# Editing a minibinder against a LysM domain-containing protein

A tryptophan projects from a helix of the target, a LysM domain-containing protein, with a lysine one turn away on either side. Neighboring strands and loops complete the site, offering nonpolar side chains and exposed backbone. Everything said here about structure and binding comes from computed predictions rather than measurements.

Target sequence: MTTKAKYQAVLELGEALNIQNGNVTEENGVLKVIGTAKNPYEKNILWDKIKEIGGENPSDIMANISVADDSVYARHIVKSGETLGGIAKKYFGNPAKYQDIFKANSDILKNPDLIHPDQELIIPNL

Starting binder: QNLSASDSRLISILEDLIEQFERQAAAGGDSEAGREARRRARILIIIINYIDQPDDDRYRRRRQ

Backbone model:
Amino acid sequence: MTTKAKYQAVLELGEALNIQNGNVTEENGVLKVIGTAKNPYEKNILWDKIKEIGGENPSDIMANISVADDSVYARHIVKSGETLGGIAKKYFGNPAKYQDIFKANSDILKNPDLIHPDQELIIPNL
Amino acid sequence: QNLSASDSRLISILEDLIEQFERQAAAGGDSEAGREARRRARILIIIINYIDQPDDDRYRRRRQ
């Protein structure tokens, strides 16, 4: 099995994220992945997938993933039924971090329990 | 999370070293020198990946 085949889920995730300026080559049993993620969150979930497949310290994949906009961690469009706690769980794995999201969006949020579909929330770098 | 100018320069140096060790590995074949060169290249790949990875202090708790 080639390293390209081994890491196919990483390549599929990169395509789903619309990674820009992507380049994938394989040489000497090492998969080289180059590209630009939209924000730090997308780079994180790409690296999460890499480690899921290759372990904590993979040596058969070499990634060079730039971030186009690192001023915020992500930007999130609120969907029907979401809460700040659920959004915090999605981006940080910790619902208690809803307070950081609330504080970062205090210009449009007056109550952490009251968010509406189609609001764009800044997910802050912590 | 974009790399600093000094991190980018370091990665370029490491990539050049990896290429150099891969050439030595190919030249050495199955000899001890060839195997050692290959091991060194793979260690440098681990280092480059560590530099590229997100800051674990901010995001580590999302995965165990």

The 64-residue binder lays its second helix across the site, from the target's Val30 and Met62 to its Trp47. Every edit is made in the binder, and each variant is compared with the baseline, the best design so far.

## Asparagine in place of Arg58, lysine in place of Tyr59

In the binder's third helix, Arg58 rests against target Asn125, while Tyr59 only grazes the target. As long as these edits are included, the binder is predicted to track the baseline closely. Neither new residue makes a firm contact, suggesting that the old ones contribute little here. The baseline stands.

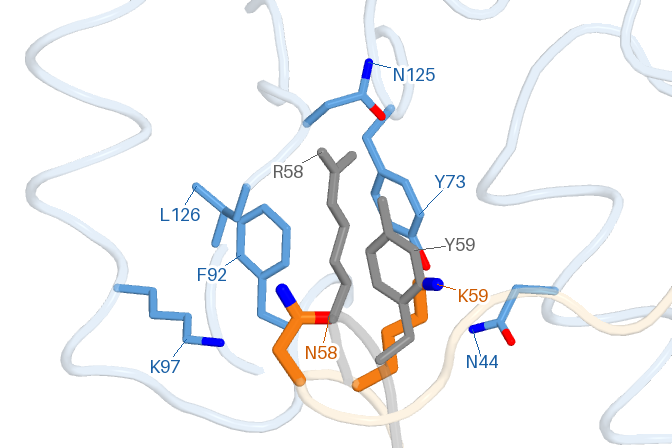
Asparagine in place of Arg58 and lysine in place of Tyr59, with old side chains gray, new ones orange, and target residues, including Asn125 and Leu126, blue. Each close-up shows one of several predicted models, with close polar atoms joined by dashes; the text follows the consensus of the predictions, so the two can differ.

## Methionine in place of Asn49, asparagine in place of Pro54

Asn49, in the second helix, touches target Trp47 and hydrogen-bonds to the target backbone at Pro58, Ile61 and Ala63. Pro54, in the following loop, meets target Asn44 and Trp47. In terms of predicted binding, the pair is a large step backward. No reliable arrangement of the complex emerges. Methionine cannot reproduce the amide's hydrogen bonds, a plausible cause, although losing proline may contribute.

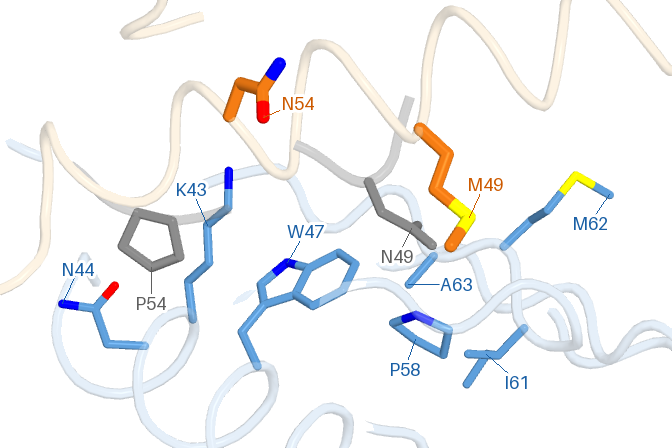
Methionine in place of Asn49 and asparagine in place of Pro54, with target Trp47, Pro58, Ile61 and Ala63.

## Glutamine in place of Asn2, methionine in place of Arg42

Asn2 hydrogen-bonds to the backbone of target Val67. Arg42, in the second helix, bonds to the backbone of target Asn28 and touches Ser59. When these edits are introduced, the modelled complex is weaker. Gln2 preserves its bond, but Met42 keeps only the Ser59 contact, and binder Gln1 leaves target Pro40. The missing arginine hydrogen bond is the likeliest cost.

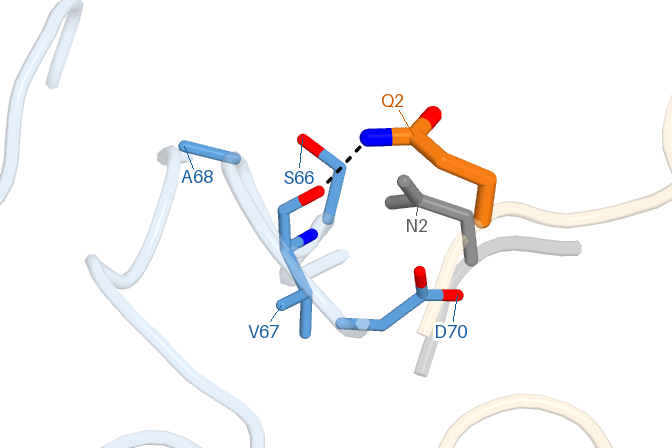
Glutamine in place of Asn2, with target Ser66 and Val67.

## Tyrosine in place of Asn2, glutamine in place of Glu22

Asn2 ties the amino terminus to target Val67, and Glu22, in the first helix, lies against target Asn28. With both edits included, the binder is expected to roughly match the baseline. It shifts, Tyr2 loses its hold, and Gln22 gains a hydrogen bond to Asn28. Gain and loss may cancel, or both may be minor.

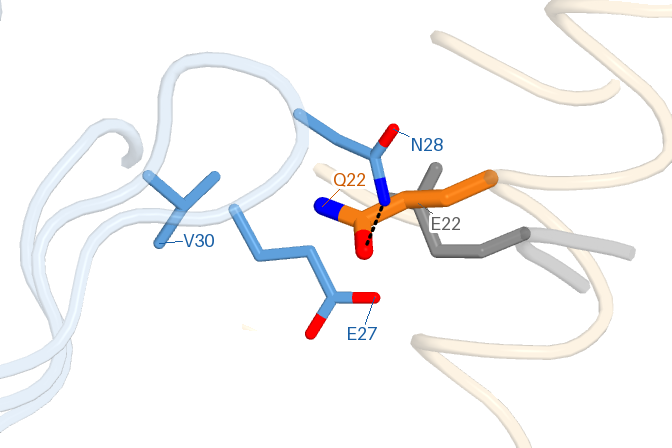
Glutamine in place of Glu22, with target Glu27, Asn28 and Val30.

## Leucine in place of Ile48, asparagine in place of Arg62

Ile48, in the second helix, contacts target Met62, while Arg62, in the third, skims target Ile45 and Asp48. For predicted binding, the pair is neither a gain nor a loss. Leu48 still meets Met62, suggesting that either aliphatic shape serves. The backbone of Asn62 bonds to target Asn94, while the binder's amino-terminal contacts lapse.

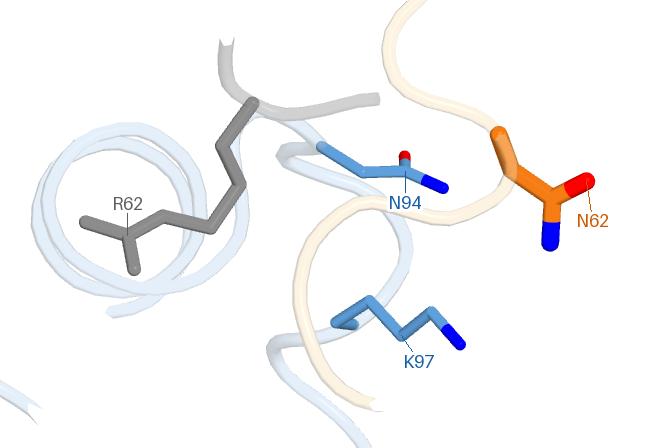
Asparagine in place of Arg62, with target Asn94 and Lys97 and the old binder superimposed on the new pose.

## Lysine in place of Arg42, leucine in place of Ile45

Arg42 bonds to the backbone of target Asn28, and Ile45, a turn along, nestles among target Val30, Ser59 and Met62. When these edits are introduced, the predicted complex is much weaker. Leu45 keeps the same neighbors, but Lys42 loses the hydrogen bond, the binder moves, and its Glu22 leaves Asn28. Positive charge alone apparently cannot replace arginine's reach and geometry, though leucine's different branching may also matter.

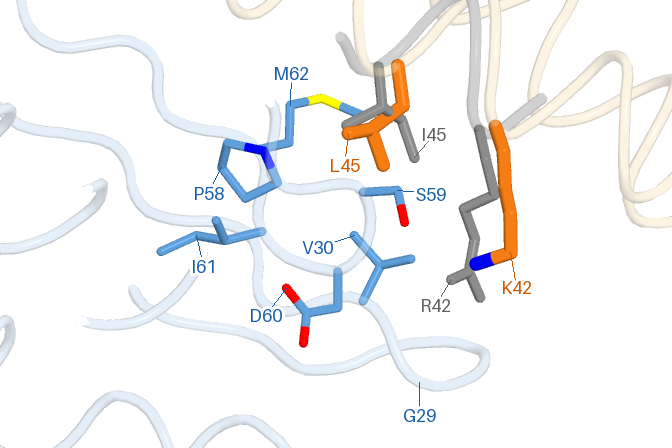
Lysine in place of Arg42 and leucine in place of Ile45, with target Val30, Ser59 and Met62.

## Histidine in place of Arg58, lysine in place of Arg62

Arg58 leans on target Asn125, and Arg62 scarcely reaches the target. As long as these edits are included, predicted binding stays close to the baseline. His58 merely brushes target Leu126 and Lys62 finds no lasting partner, so both arginines again look dispensable. The starting design remains the baseline.

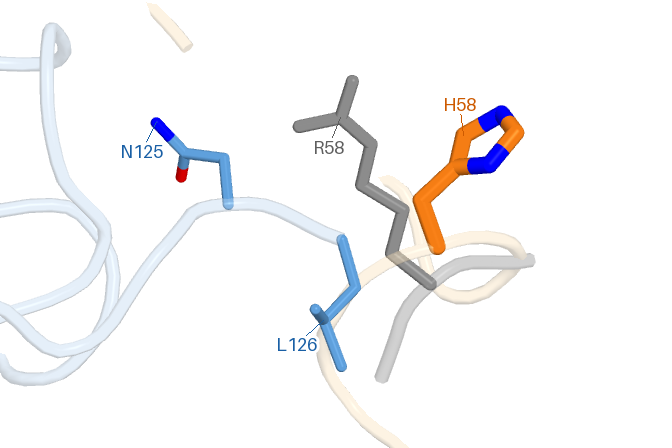
Histidine in place of Arg58, with target Asn125 and Leu126.

## Glutamine in place of Tyr50, methionine in place of Gln53

Tyr50, in the second helix, has no consistent target contact. Gln53, in the loop, touches target Trp47 and hydrogen-bonds to Lys51. In terms of predicted binding, the pair is an improvement, and it becomes the baseline. Gln50 hydrogen-bonds to target Asn57, Met53 lies against Trp47 and Lys51, and binder Tyr59 reaches target Phe92. Either the new polar bond or the nonpolar packing could explain the gain.

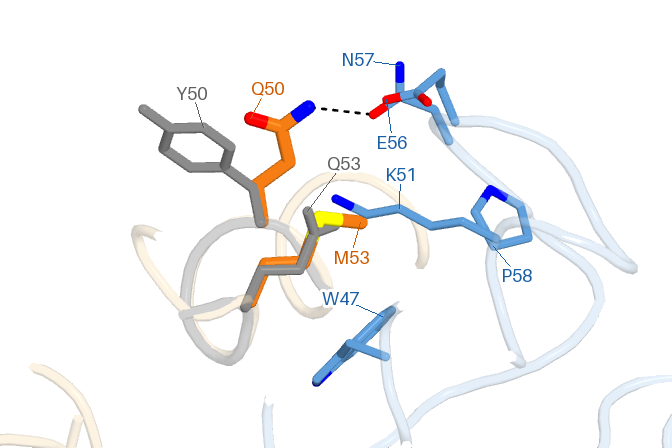
Glutamine in place of Tyr50 and methionine in place of Gln53, with target Trp47, Lys51 and Asn57.

## Glutamine in place of Met53, lysine in place of Pro54

Met53 covers target Trp47 and Lys51, while Pro54 touches target Lys43, Asn44 and Trp47. When these edits are introduced, the modelled complex is about as tight as before. Gln53 recovers its bond to Lys51, Lys54 makes no lasting contact, and the binder shifts. New third-helix contacts with target Pro40 and Phe92 may offset the losses. Neither edit is kept.

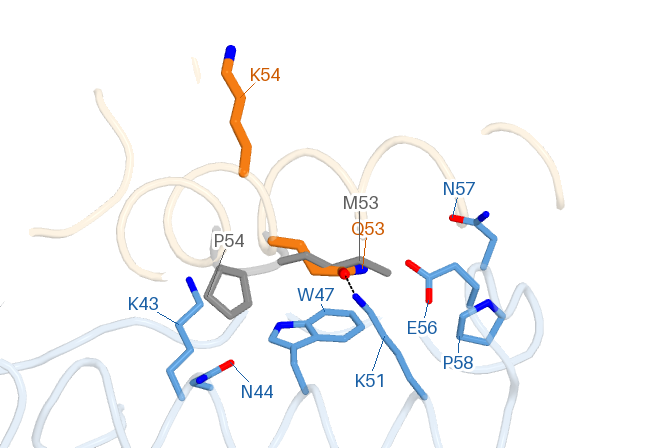
Glutamine in place of Met53 and lysine in place of Pro54, with target Asn44, Trp47 and Lys51.

## Tryptophan in place of Arg42, proline in place of Asn49

Arg42 and Asn49 both hydrogen-bond to the target's backbone. As long as these edits are included, the binder is predicted to fall far below the baseline. It cannot be placed on the target with confidence. Proline probably distorts the helix as well as removing the amide, and tryptophan may fit poorly in arginine's space.

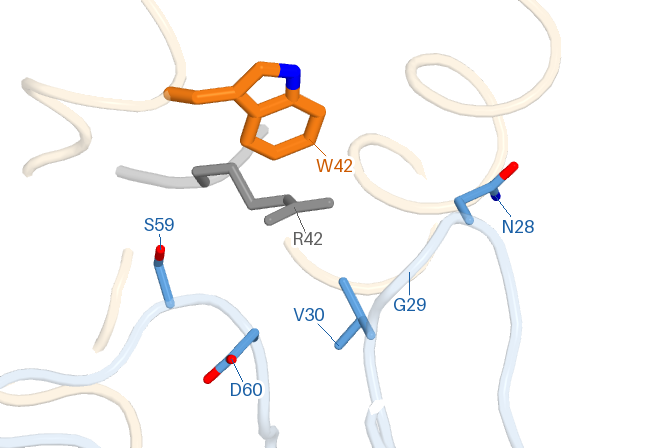
Tryptophan in place of Arg42, with target Asn28, Val30 and Ser59 and the variant superimposed on the earlier pose.

## Asparagine in place of Arg42, phenylalanine in place of Ile45

Both original residues contact target Val30 and Ser59, with Arg42 also reaching Asn28 and Ile45 reaching Met62. For predicted binding, this pair is a major setback. The complex is too uncertain to read contacts from, but asparagine may be too short for the backbone bond and phenylalanine too bulky for the patch.

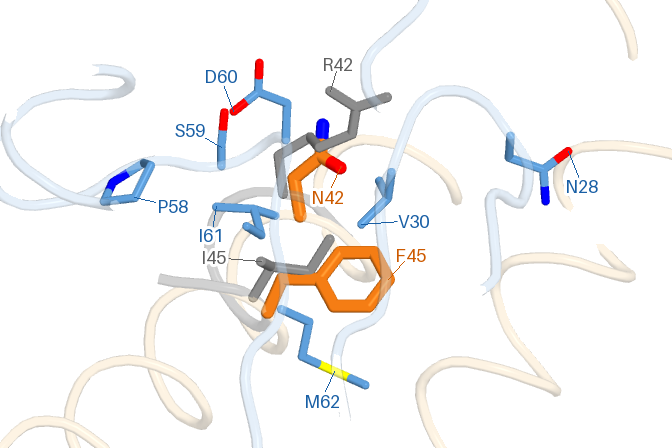
Asparagine in place of Arg42 and phenylalanine in place of Ile45, with target Asn28, Val30, Ser59 and Met62.

## Isoleucine in place of Asp52, glutamine in place of Met53

Asp52 ends the second helix, forming a salt bridge with target Lys43 and hydrogen bonds to Trp47 and the Ile65 backbone. Met53 rests on target Trp47 and Lys51. When these edits are introduced, the predicted complex is tighter, and this variant becomes the baseline.

Ile52 gives up those polar side-chain interactions but retains a backbone bond to Lys43 and packing against target Trp47, Ala63 and Asn64. Gln53 bonds to Lys51 again. The binder shifts, its Tyr59 moving onto target Pro40 and Asn44 and its Asn49 losing the Ala63 bond. Stripping water from a carboxylate is costly, so a nonpolar side chain may suit this spot better despite making fewer bonds.

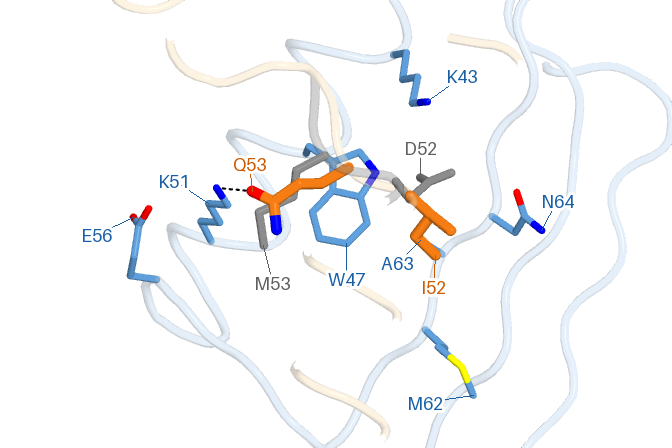
Isoleucine in place of Asp52 and glutamine in place of Met53, with target Lys43, Trp47, Lys51 and Ala63.

## Asparagine in place of Gln1, aspartate in place of Ile52

Gln1 and Ile52 both bond through their backbones to target Lys43, and Ile52 sits against Trp47. With these edits included, the binder is expected to underperform the baseline. Asp52 restores the salt bridge, but Asn1 makes only glancing contacts, and binder Tyr59 leaves target Pro40 and Asn44. This fits a preference for isoleucine, although the terminal edit may share the blame.

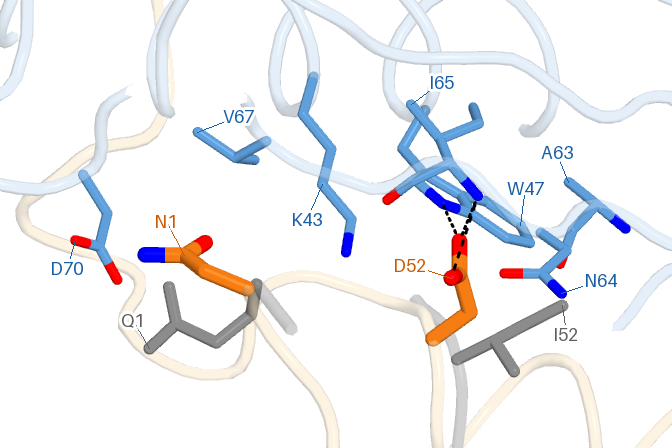
Asparagine in place of Gln1 and aspartate in place of Ile52, with target Lys43, Trp47 and Ile65.

## Asparagine in place of Gln1, alanine in place of Ile45

Gln1 bonds to target Lys43, and Ile45 spans target Val30, Ser59 and Met62. In terms of computed binding, the pair is a step backward. Asn1 keeps the bond and touches target Pro40 and Val67, but Ala45 falls short of Val30, and binder Ile46 and Tyr59 lose contacts. Alanine probably underfills the patch, though Asn1, shared with the previous variant, could also be responsible.

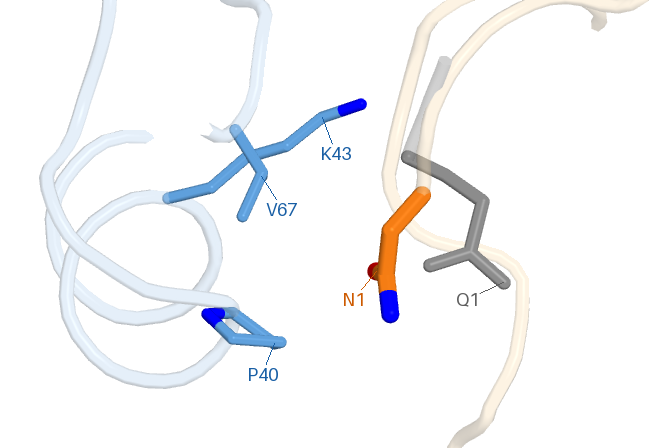
Asparagine in place of Gln1, with target Pro40, Lys43 and Val67.

## Lysine in place of Glu22, isoleucine in place of Arg63

Glu22 touches target Asn28, while Arg63, in the third helix, has no regular partner. When these edits are introduced, the modelled complex is weaker. Ile63 remains unengaged, and Lys22 forms a salt bridge with target Glu27. However, binder Glu19 now lies near that same negative charge, and Arg42 loses its hold on target Asn28 and Val30. The new ion pair seems to cost more than it returns.

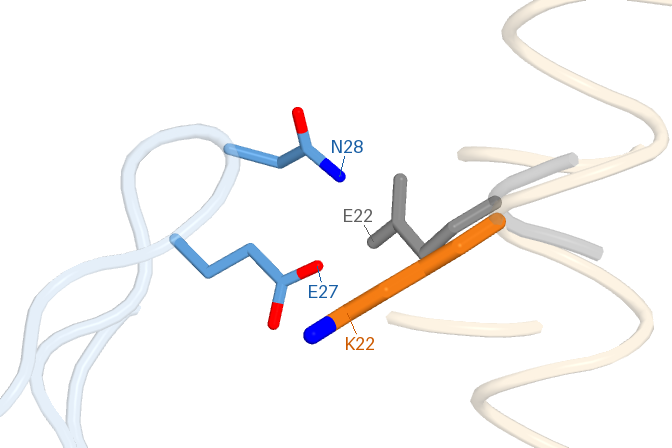
Lysine in place of Glu22, with target Glu27 and Asn28.

## Glutamate in place of Ala26, alanine in place of Asp55

Neither Ala26, in the first helix, nor Asp55, in the loop, consistently touches the target. As long as these edits are included, the binder is predicted to keep pace with the baseline. Binder Tyr59 leaves target Pro40, but both new residues stay off the interface, which probably explains the tolerance. Neither is carried forward.

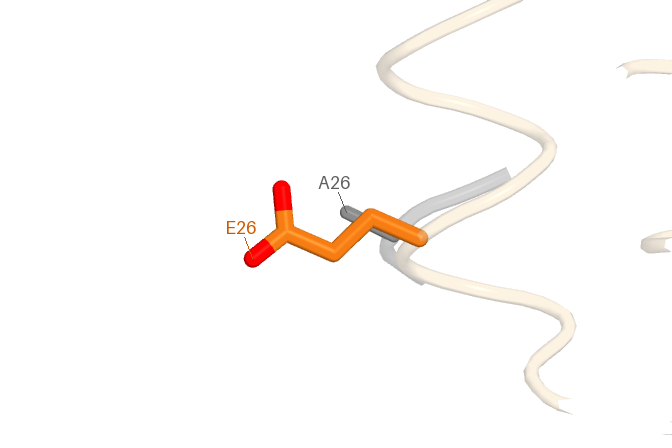
Glutamate in place of Ala26, with no target residue near enough to show.

## What the target asks of a binder

Best design overall: QNLSASDSRLISILEDLIEQFERQAAAGGDSEAGREARRRARILIIIINQIIQPDDDRYRRRRQ

This design has glutamine in place of Tyr50 and isoleucine in place of Asp52, position 53 having returned to glutamine. Together the two edits give far better predicted binding than the start, with a confidently modelled interface.

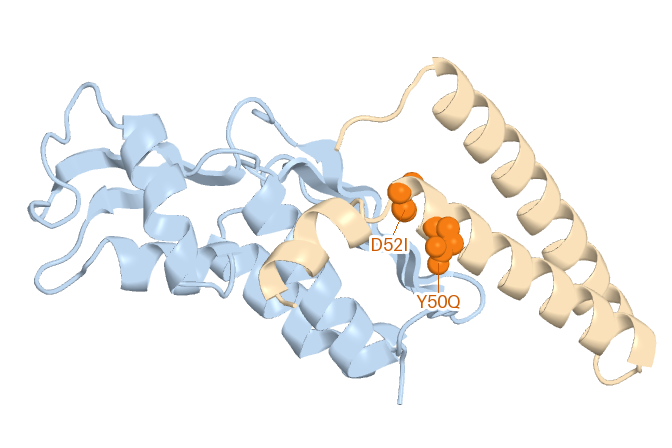
The final complex, with the target pale blue, the binder pale orange, and side chains that differ from the start as orange spheres.

The predictions favor a second helix that combines hydrogen bonds to the target's backbone with well-fitted aliphatic packing. Binder Arg42 reaches the backbone of target Asn28, and Asn49 that of target Pro58 and Ile61. Between them, isoleucine at 45 covers target Val30 and Met62, and either isoleucine or leucine serves at 48. Farther along, the favored combination is glutamine at 50 for target Asn57, isoleucine at 52 against target Trp47, and glutamine at 53 for target Lys51.

Binder positions 26, 55, 58 and 62 appear tolerant. The predictions argue against replacing Arg42, Ile45 or Asn49, and against gaining a salt bridge at the expense of neighboring contacts. Because the edits all come in pairs, each single-position preference remains an inference.